User: The target is large ribosomal subunit protein uL22: MANGHRSQIKRERNAVKDTRPSAKLSYARVSVQKACFVLDAIRGKSLDEALAIVMYNPRYASSIIEKLLKSAAANAENNNGMDPSKLYVEECYANKGPTMKRVHPRAQGRAYRIEKRMSHITVVLNER

The starting nanobody is: EVQLLESGGGEVQPGGSLRLSCAASGFDFGGRATSWYRQAPGKQREWVSTILRFGFPLYAESVKGRFTISRDNAKNTLYLQMSSLRAEDTAVYYCAASKRSSFYGYFNRPDDQYYWGQGTLVTVKP

Structure prediction before any mutation:
């Protein structure tokens, strides 16, 4: 019976919790490609600099990621007791969400499709 | 009562330097986005520079490399060091601070979430 061995492995994995403050937005109305463009600019930056990058940039994805950064920072202060002046973007990524397909009424007798790509965006902060 | 008081304006020759100060009372600059704006006669108020909650500075493209924003939290004072001044820098300069100590504000759009000073005039002679 391997129950004891598997239980020990599960307990050891469960003992390693990711306690880093984070924020996630599921089903963001922005493509993974557009989200990653902004996320790549802020990865590894201090919280101040990351916020500056997204707030200075007029892209729609930047406004979404700005809200995530602020939410993760609030979590770091309120839930983790962290010093927000030491925060930086330790990890950030976007995963592909569903694609919403729509058909608009025809103009000149032709219907055409509109695809609305979505993503799941995560930002993880830590102190350094 | 919250007050922002700008000083350091005056007349200067082209290429000259000035240092503007903005002293705050009734709240702390630390932990807030704090900014300089300017308004030339007959023009709309424009953003000049912001120092973010923890000290990261931002500049409008027209002043980058010539102006330096700084904040002294012990003196509760915001500064703008201006150098290589040009005629187009002539304006009334305003200090602004976010009302929320944990909020970063918006750079290009002053709104009702800011405290404002009275302004200090900077004139760069032709």
């Amino acid at each position: 019976m391997a129950n004891g061995h598997r239980s020990q492995i599960k307990r050891e994995r469960n003992a390693v919790k990711d306690t880093r403050p984070s924020a996630k937005l599921s089903y963001a109305r922005v493509s993974v490609q557009k989200a990653c463009f902004v996320l790549d600019a802020i990865r590894g930056k201090s919280l101040d600099e990351a916020l500056a990058i997204v707030m200075y940039n007029p892209r729609y994805a930047s406004s979404i990621i700005e809200k995530l950064l602020k939410s993760a920072a609030a979590n770091a202060e309120n839930n983790n007791g962290m010093d927000p002046s030491k925060l930086y973007v330790e990890e950030c990524y976007a995963n592909k969400g569903p694609t919403m397909k729509r058909v608009h009424p025809r103009a000149q007798g032709r219907a055409y499709r509109i695809e609305k790509r979505m993503s799941h965006i995560t930002v993880v902060l830590n102190e350094r | 009562e919250v007050q922002l008081l700008e000083s350091g304006g005056g007349e200067v020759q082209p290429g000259g330097s000035l240092r503007l100060s903005c002293a705050a009372s009734g709240f702390d600059f630390g932990g807030r986005a704090t900014s300089w704006y300017r308004q030339a006669p007959g023009k709309q108020r424009e953003w000049v520079s912001t120092i973010l909650r923890f000290g990261f500075p931002l500049y409008a493209e027209s002043v980058k490399g010539r102006f330096t924003i700084s904040r002294d939290n012990a003196k509760n004072t915001l500064y703008l060091q201006m150098s290589s001044l040009r005629a187009e820098d002539t304006a009334v300069y305003y200090c602004a601070a976010s009302k929320r100590s944990s909020f970063y504000g918006y750079f290009n759009r002053p709104d009702d979430q800011y405290y404002w000073g009275q302004g200090t005039l900077v004139t760069v002679k032709p």

How does it sit?

Reply: It lies against a helical patch, mainly through CDR2. With each chain numbered sequentially, the backbones of binder F54, G55 and F56 hydrogen-bond to target D48. Binder F54 also rests on target P84 and S85, F56 on E49 and A52, L52 on D48, and L58 on A52. From CDR3, Y104 meets target L51 and F107 meets target Y56. All structures and outcomes here are computed predictions, judged at the interface, rather than measurements.

User: What do R53K and F54M do in CDR2?

Reply: The mutant underperforms the start in silico and has no reliable pose. R53 only grazes the target, so losing the F54 ring against target P84 and S85 is the likelier cause, though neither mutation is isolated.

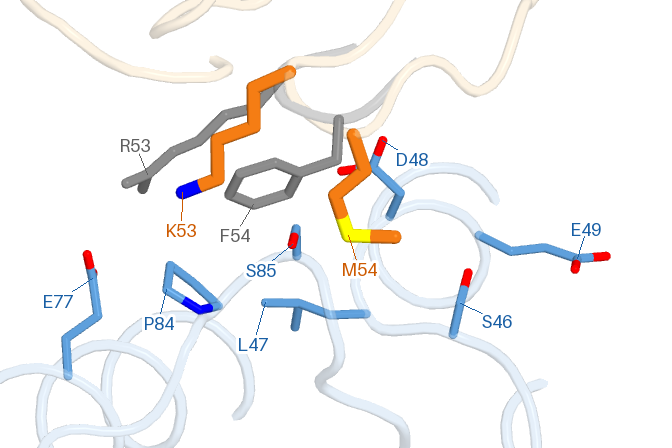
R53K and F54M overlaid on the earlier pose near target D48, P84 and S85, with old side chains gray, new ones orange and target residues blue. Here and below, any dashes link polar atoms that lie close in one sampled model; a bond that most other predictions lack is treated as absent in the text.

User: And G105Y with Y106Q, in CDR3?

Reply: A predicted loss. Both original residues merely brush target M55, and the mutant cannot be placed confidently. Those contacts explain little; perhaps the loop needs glycine's flexibility.

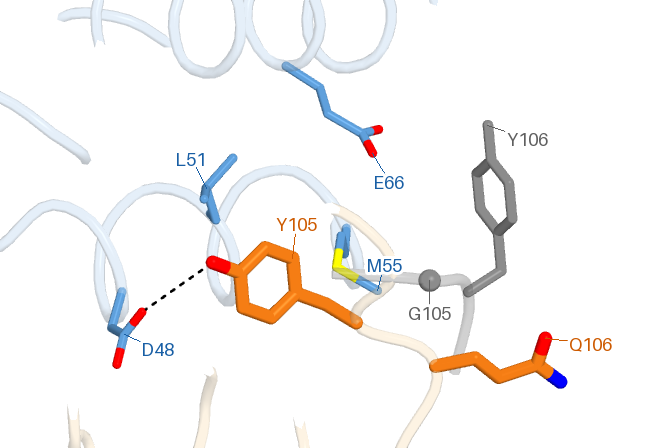
G105Y and Y106Q near target L51, M55 and E66.

User: What about F54H alone?

Reply: It underperforms in silico, with an uncertain pose. Histidine keeps a ring but is smaller and more polar, probably a poorer partner for nonpolar target P84.

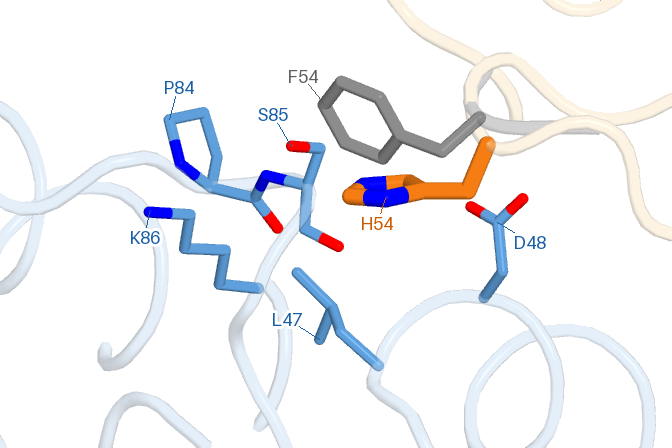
F54H overlaid on the earlier pose near target D48, P84 and S85.

User: How do F56Y, L58A and Y106R fare together?

Reply: They bring a predicted gain, making this mutant the incumbent, the design later mutations build on. Binder Y56 keeps phenylalanine's contacts, A58 retreats from target A52, and R106 finds no lasting partner. No new contact explains the gain.

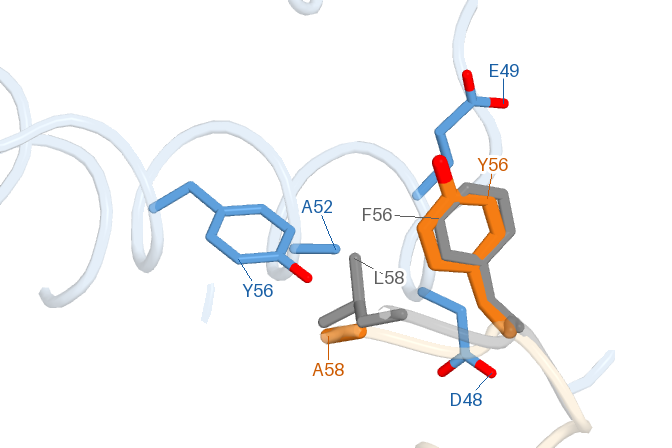
F56Y and L58A near target D48, E49, A52 and Y56.

User: R106T with N108P, in CDR3?

Reply: This underperforms the incumbent in silico. T106 reaches target K70 and binder Y104 adds packing on target A73 and P84, while position 108 stays unengaged. The added contacts leave the loss unexplained.

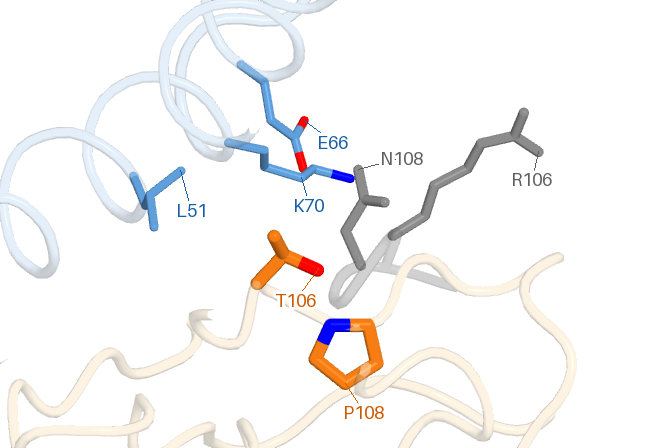
R106T and N108P near target E66 and K70, with the old binder overlaid on the new pose.

User: What follows from Y56R and F107W?

Reply: A large predicted loss, with no dependable pose. Arginine removes the ring lying across target D48, E49 and A52, while tryptophan adds bulk where F107 now meets target M55. Either could be responsible.

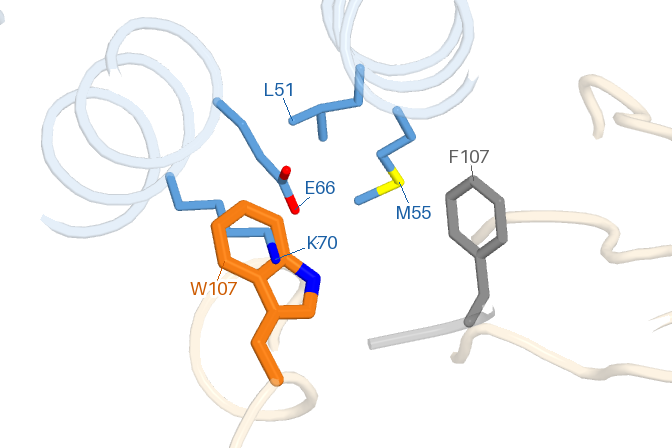
F107W overlaid on the earlier pose near target L51 and M55.

User: And Y104W in CDR3?

Reply: It outperforms in silico and becomes the incumbent. Tyrosine rests on target L51; tryptophan spans L47, L51 and K70 and adds a backbone hydrogen bond to K70. Its broader ring probably covers the leucines and lysine's hydrocarbon stem better.

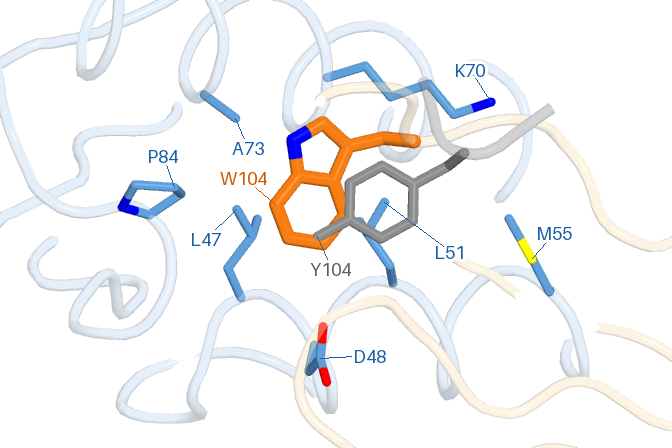
Y104W near target L47, L51 and K70.

User: What if R106T is paired with R109E?

Reply: That gives a predicted gain, and both are kept. R106, which in the incumbent forms a salt bridge with target E66, gives way to a threonine that hydrogen-bonds there. Binder T50 gains a hydrogen bond to target Y56, and the G105 backbone one to target K70, though W104 stops packing against K70. Position 109 has no stable contact either way, and the credit cannot be divided.

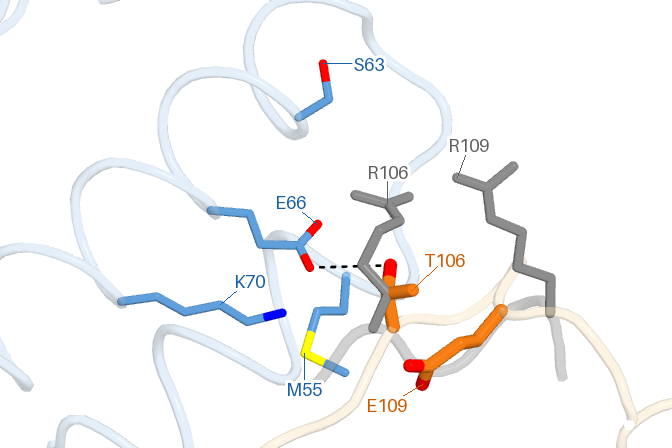
R106T and R109E near target E66 and K70.

User: How about F103W and N108P, both in CDR3?

Reply: The mutant outperforms in silico and takes over as incumbent. W103 lies against target K70, which phenylalanine only skims, and binder L52 gains packing on target D48. P108 makes no steady contact but may stiffen the loop; either mutation could contribute.

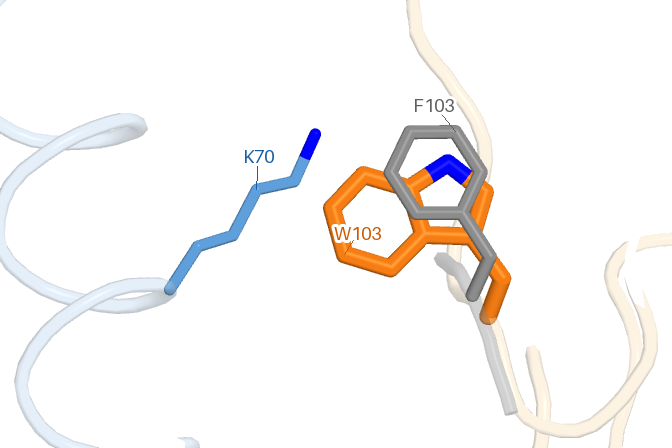
F103W beside target K70.

User: Back in CDR2, what does A58N do?

Reply: It causes a large predicted loss. A58 now sits against target Y56, and the mutant has no reliable pose. A polar amide probably suits that aromatic surface poorly.

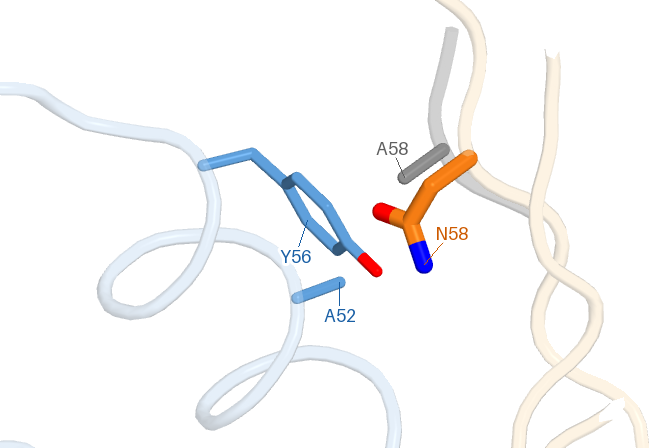
A58N near target A52 and Y56.

User: And A58G?

Reply: This also underperforms heavily in silico, its placement uncertain. Glycine removes the methyl group touching target Y56 and loosens the backbone. With leucine tolerated at the start, the position seems to want a nonpolar side chain.

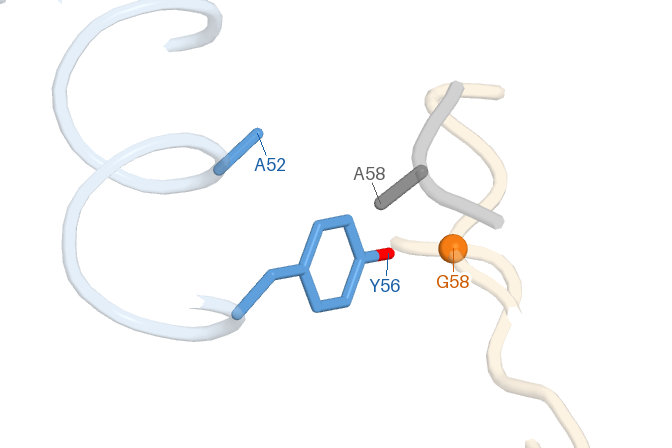
A58G near target A52 and Y56.

User: What about P57A, next door?

Reply: The predicted loss is large, and no convincing pose emerges. P57 has no lasting target contact, so the interface offers no direct explanation. Proline may hold CDR2 in shape.

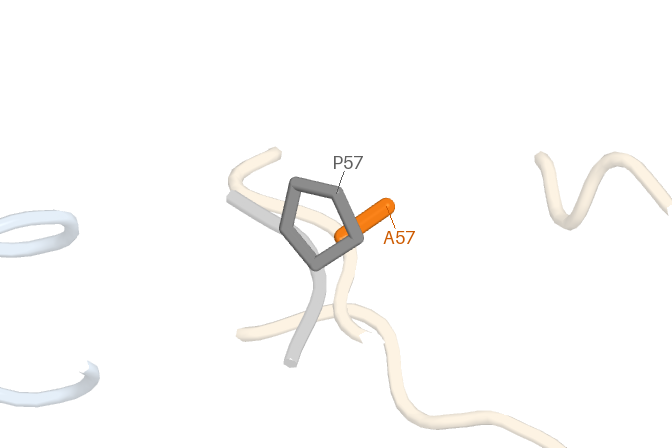
P57A, with no target residue close enough to draw.

User: What does F107G do in CDR3?

Reply: It yields a predicted gain and is carried forward. Ring packing against target Y56 gives way to a backbone hydrogen bond. Binder L52 and P108 now also pack against that tyrosine, although T50 loses its hydrogen bond to it. Removing bulk plausibly lets both loops close around it.

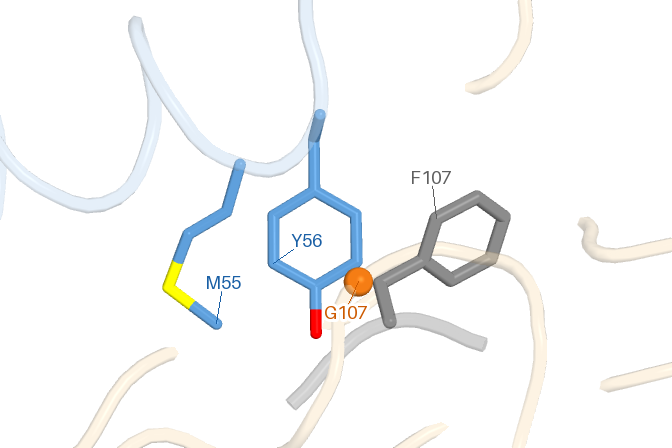
F107G near target M55 and Y56.

User: And reverting two positions, with Y56F and W103F?

Reply: The mutant roughly ties in silico, so the incumbent stays. F56 keeps the packing and backbone bond, losing only a hydrogen bond to target E49. W103 by now just grazes target K70, and F103 has no steady partner. Neither the hydroxyl nor the larger ring appears essential.

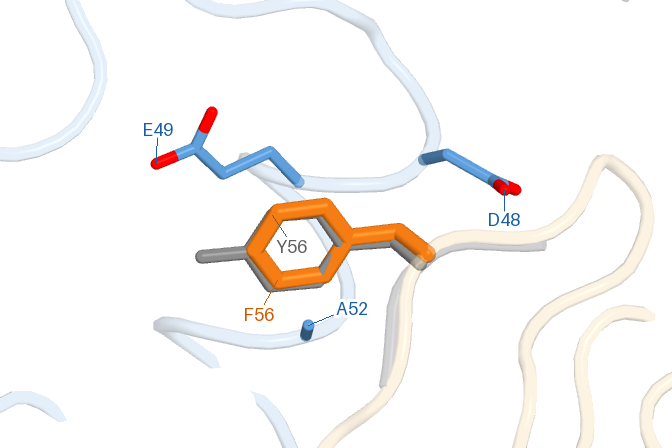
Y56F near target D48, E49 and A52.

User: How do R53W, Y56K and W104V fare?

Reply: They underperform by a wide margin in silico, leaving no trustworthy pose. R53 and binder Y56 both offer backbone bonds to target D48, while W104 covers target L47, L51 and K70. Losing the rings at 56 and 104 is a plausible cause, but bulk at 53 may matter too.

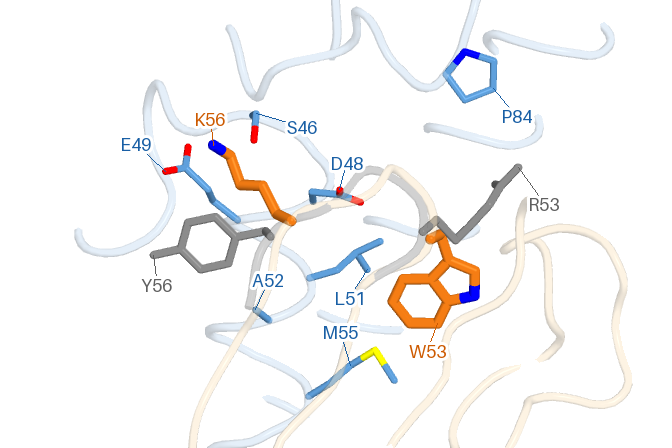
Y56K and R53W near target D48, E49 and A52.

User: L52Y alone, in CDR2?

Reply: A large predicted loss. Leucine nestles among target D48, L51, A52 and Y56, whereas the mutant cannot be placed reliably. A rigid, larger ring probably overfills that space.

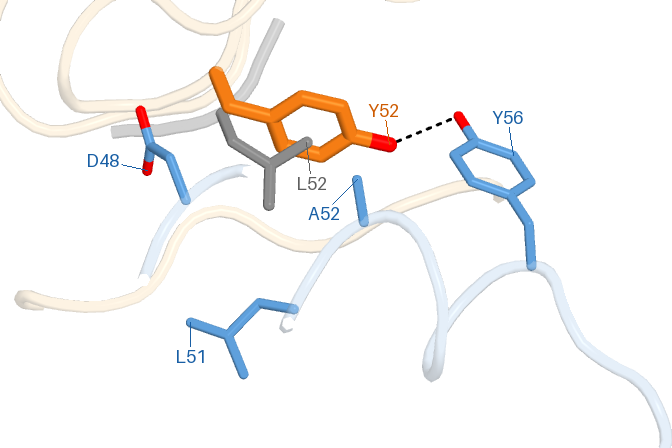
L52Y near target D48, L51, A52 and Y56.

User: What if L52Y comes with T50S and G105T?

Reply: That too falls far behind in silico, without a settled pose. Besides the suspected crowding at 52, it trims T50, which leans on target Y56, and replaces the glycine whose backbone bonds to target K70. Their separate effects are unknown.

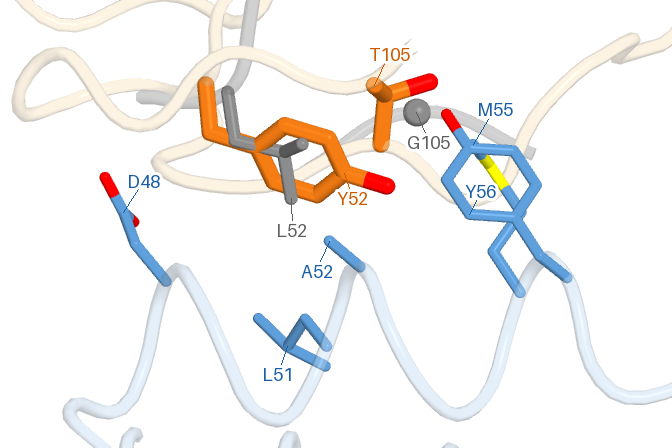
L52Y and G105T near target L51, M55 and Y56.

User: And L52F, Y56L and W103L?

Reply: The mutant shows a large predicted loss, and its pose is uncertain. Phenylalanine may crowd position 52 as tyrosine seems to, while leucine at 56 removes the flat ring over target D48, E49 and A52. W103, hardly touching target K70, is a weaker suspect.

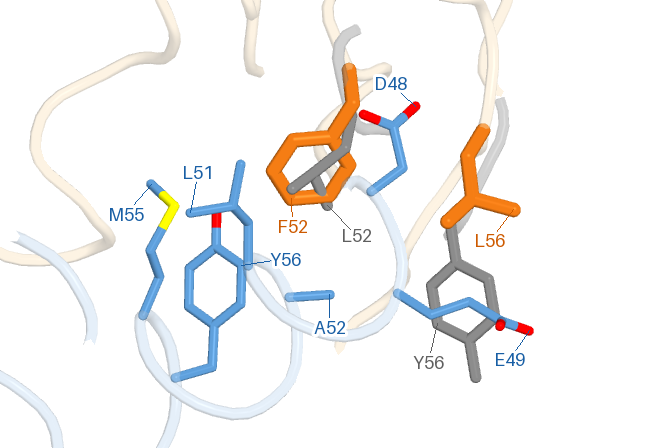
L52F and Y56L near target D48, E49, A52 and Y56.

User: Which design is best overall?

Reply: The incumbent carrying F56Y, L58A, F103W, Y104W, R106T, F107G, N108P and R109E, which far outperforms the start in silico and has a confidently predicted interface: EVQLLESGGGEVQPGGSLRLSCAASGFDFGGRATSWYRQAPGKQREWVSTILRFGYPAYAESVKGRFTISRDNAKNTLYLQMSSLRAEDTAVYYCAASKRSSWWGTGPEPDDQYYWGQGTLVTVKP

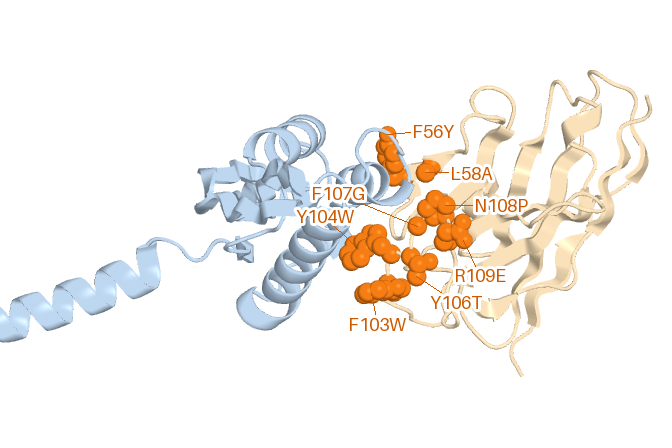
The final complex, with the target pale blue, the binder pale orange and side chains that differ from the start as orange spheres.

User: What does this target want from a binder?

Reply: The predictions favor a CDR2 whose backbone, from 53 to 56, hydrogen-bonds to target D48. Around it they favor phenylalanine at 54 against target P84 and S85, tyrosine or phenylalanine at 56, leucine at 52 and proline at 57. Target Y56 is enclosed by binder framework W47 with T50, L52, A58 and P108, and bonded by the G107 backbone. Tryptophan suits 104, covering target L47, L51 and K70, while the G105 backbone bonds to K70.

They disfavor rings at binder 52, histidine at 54, alanine at 57, and glycine or asparagine at 58. Nonaromatic residues at 56 and larger ones at 105 also look risky, though those appear only alongside other mutations.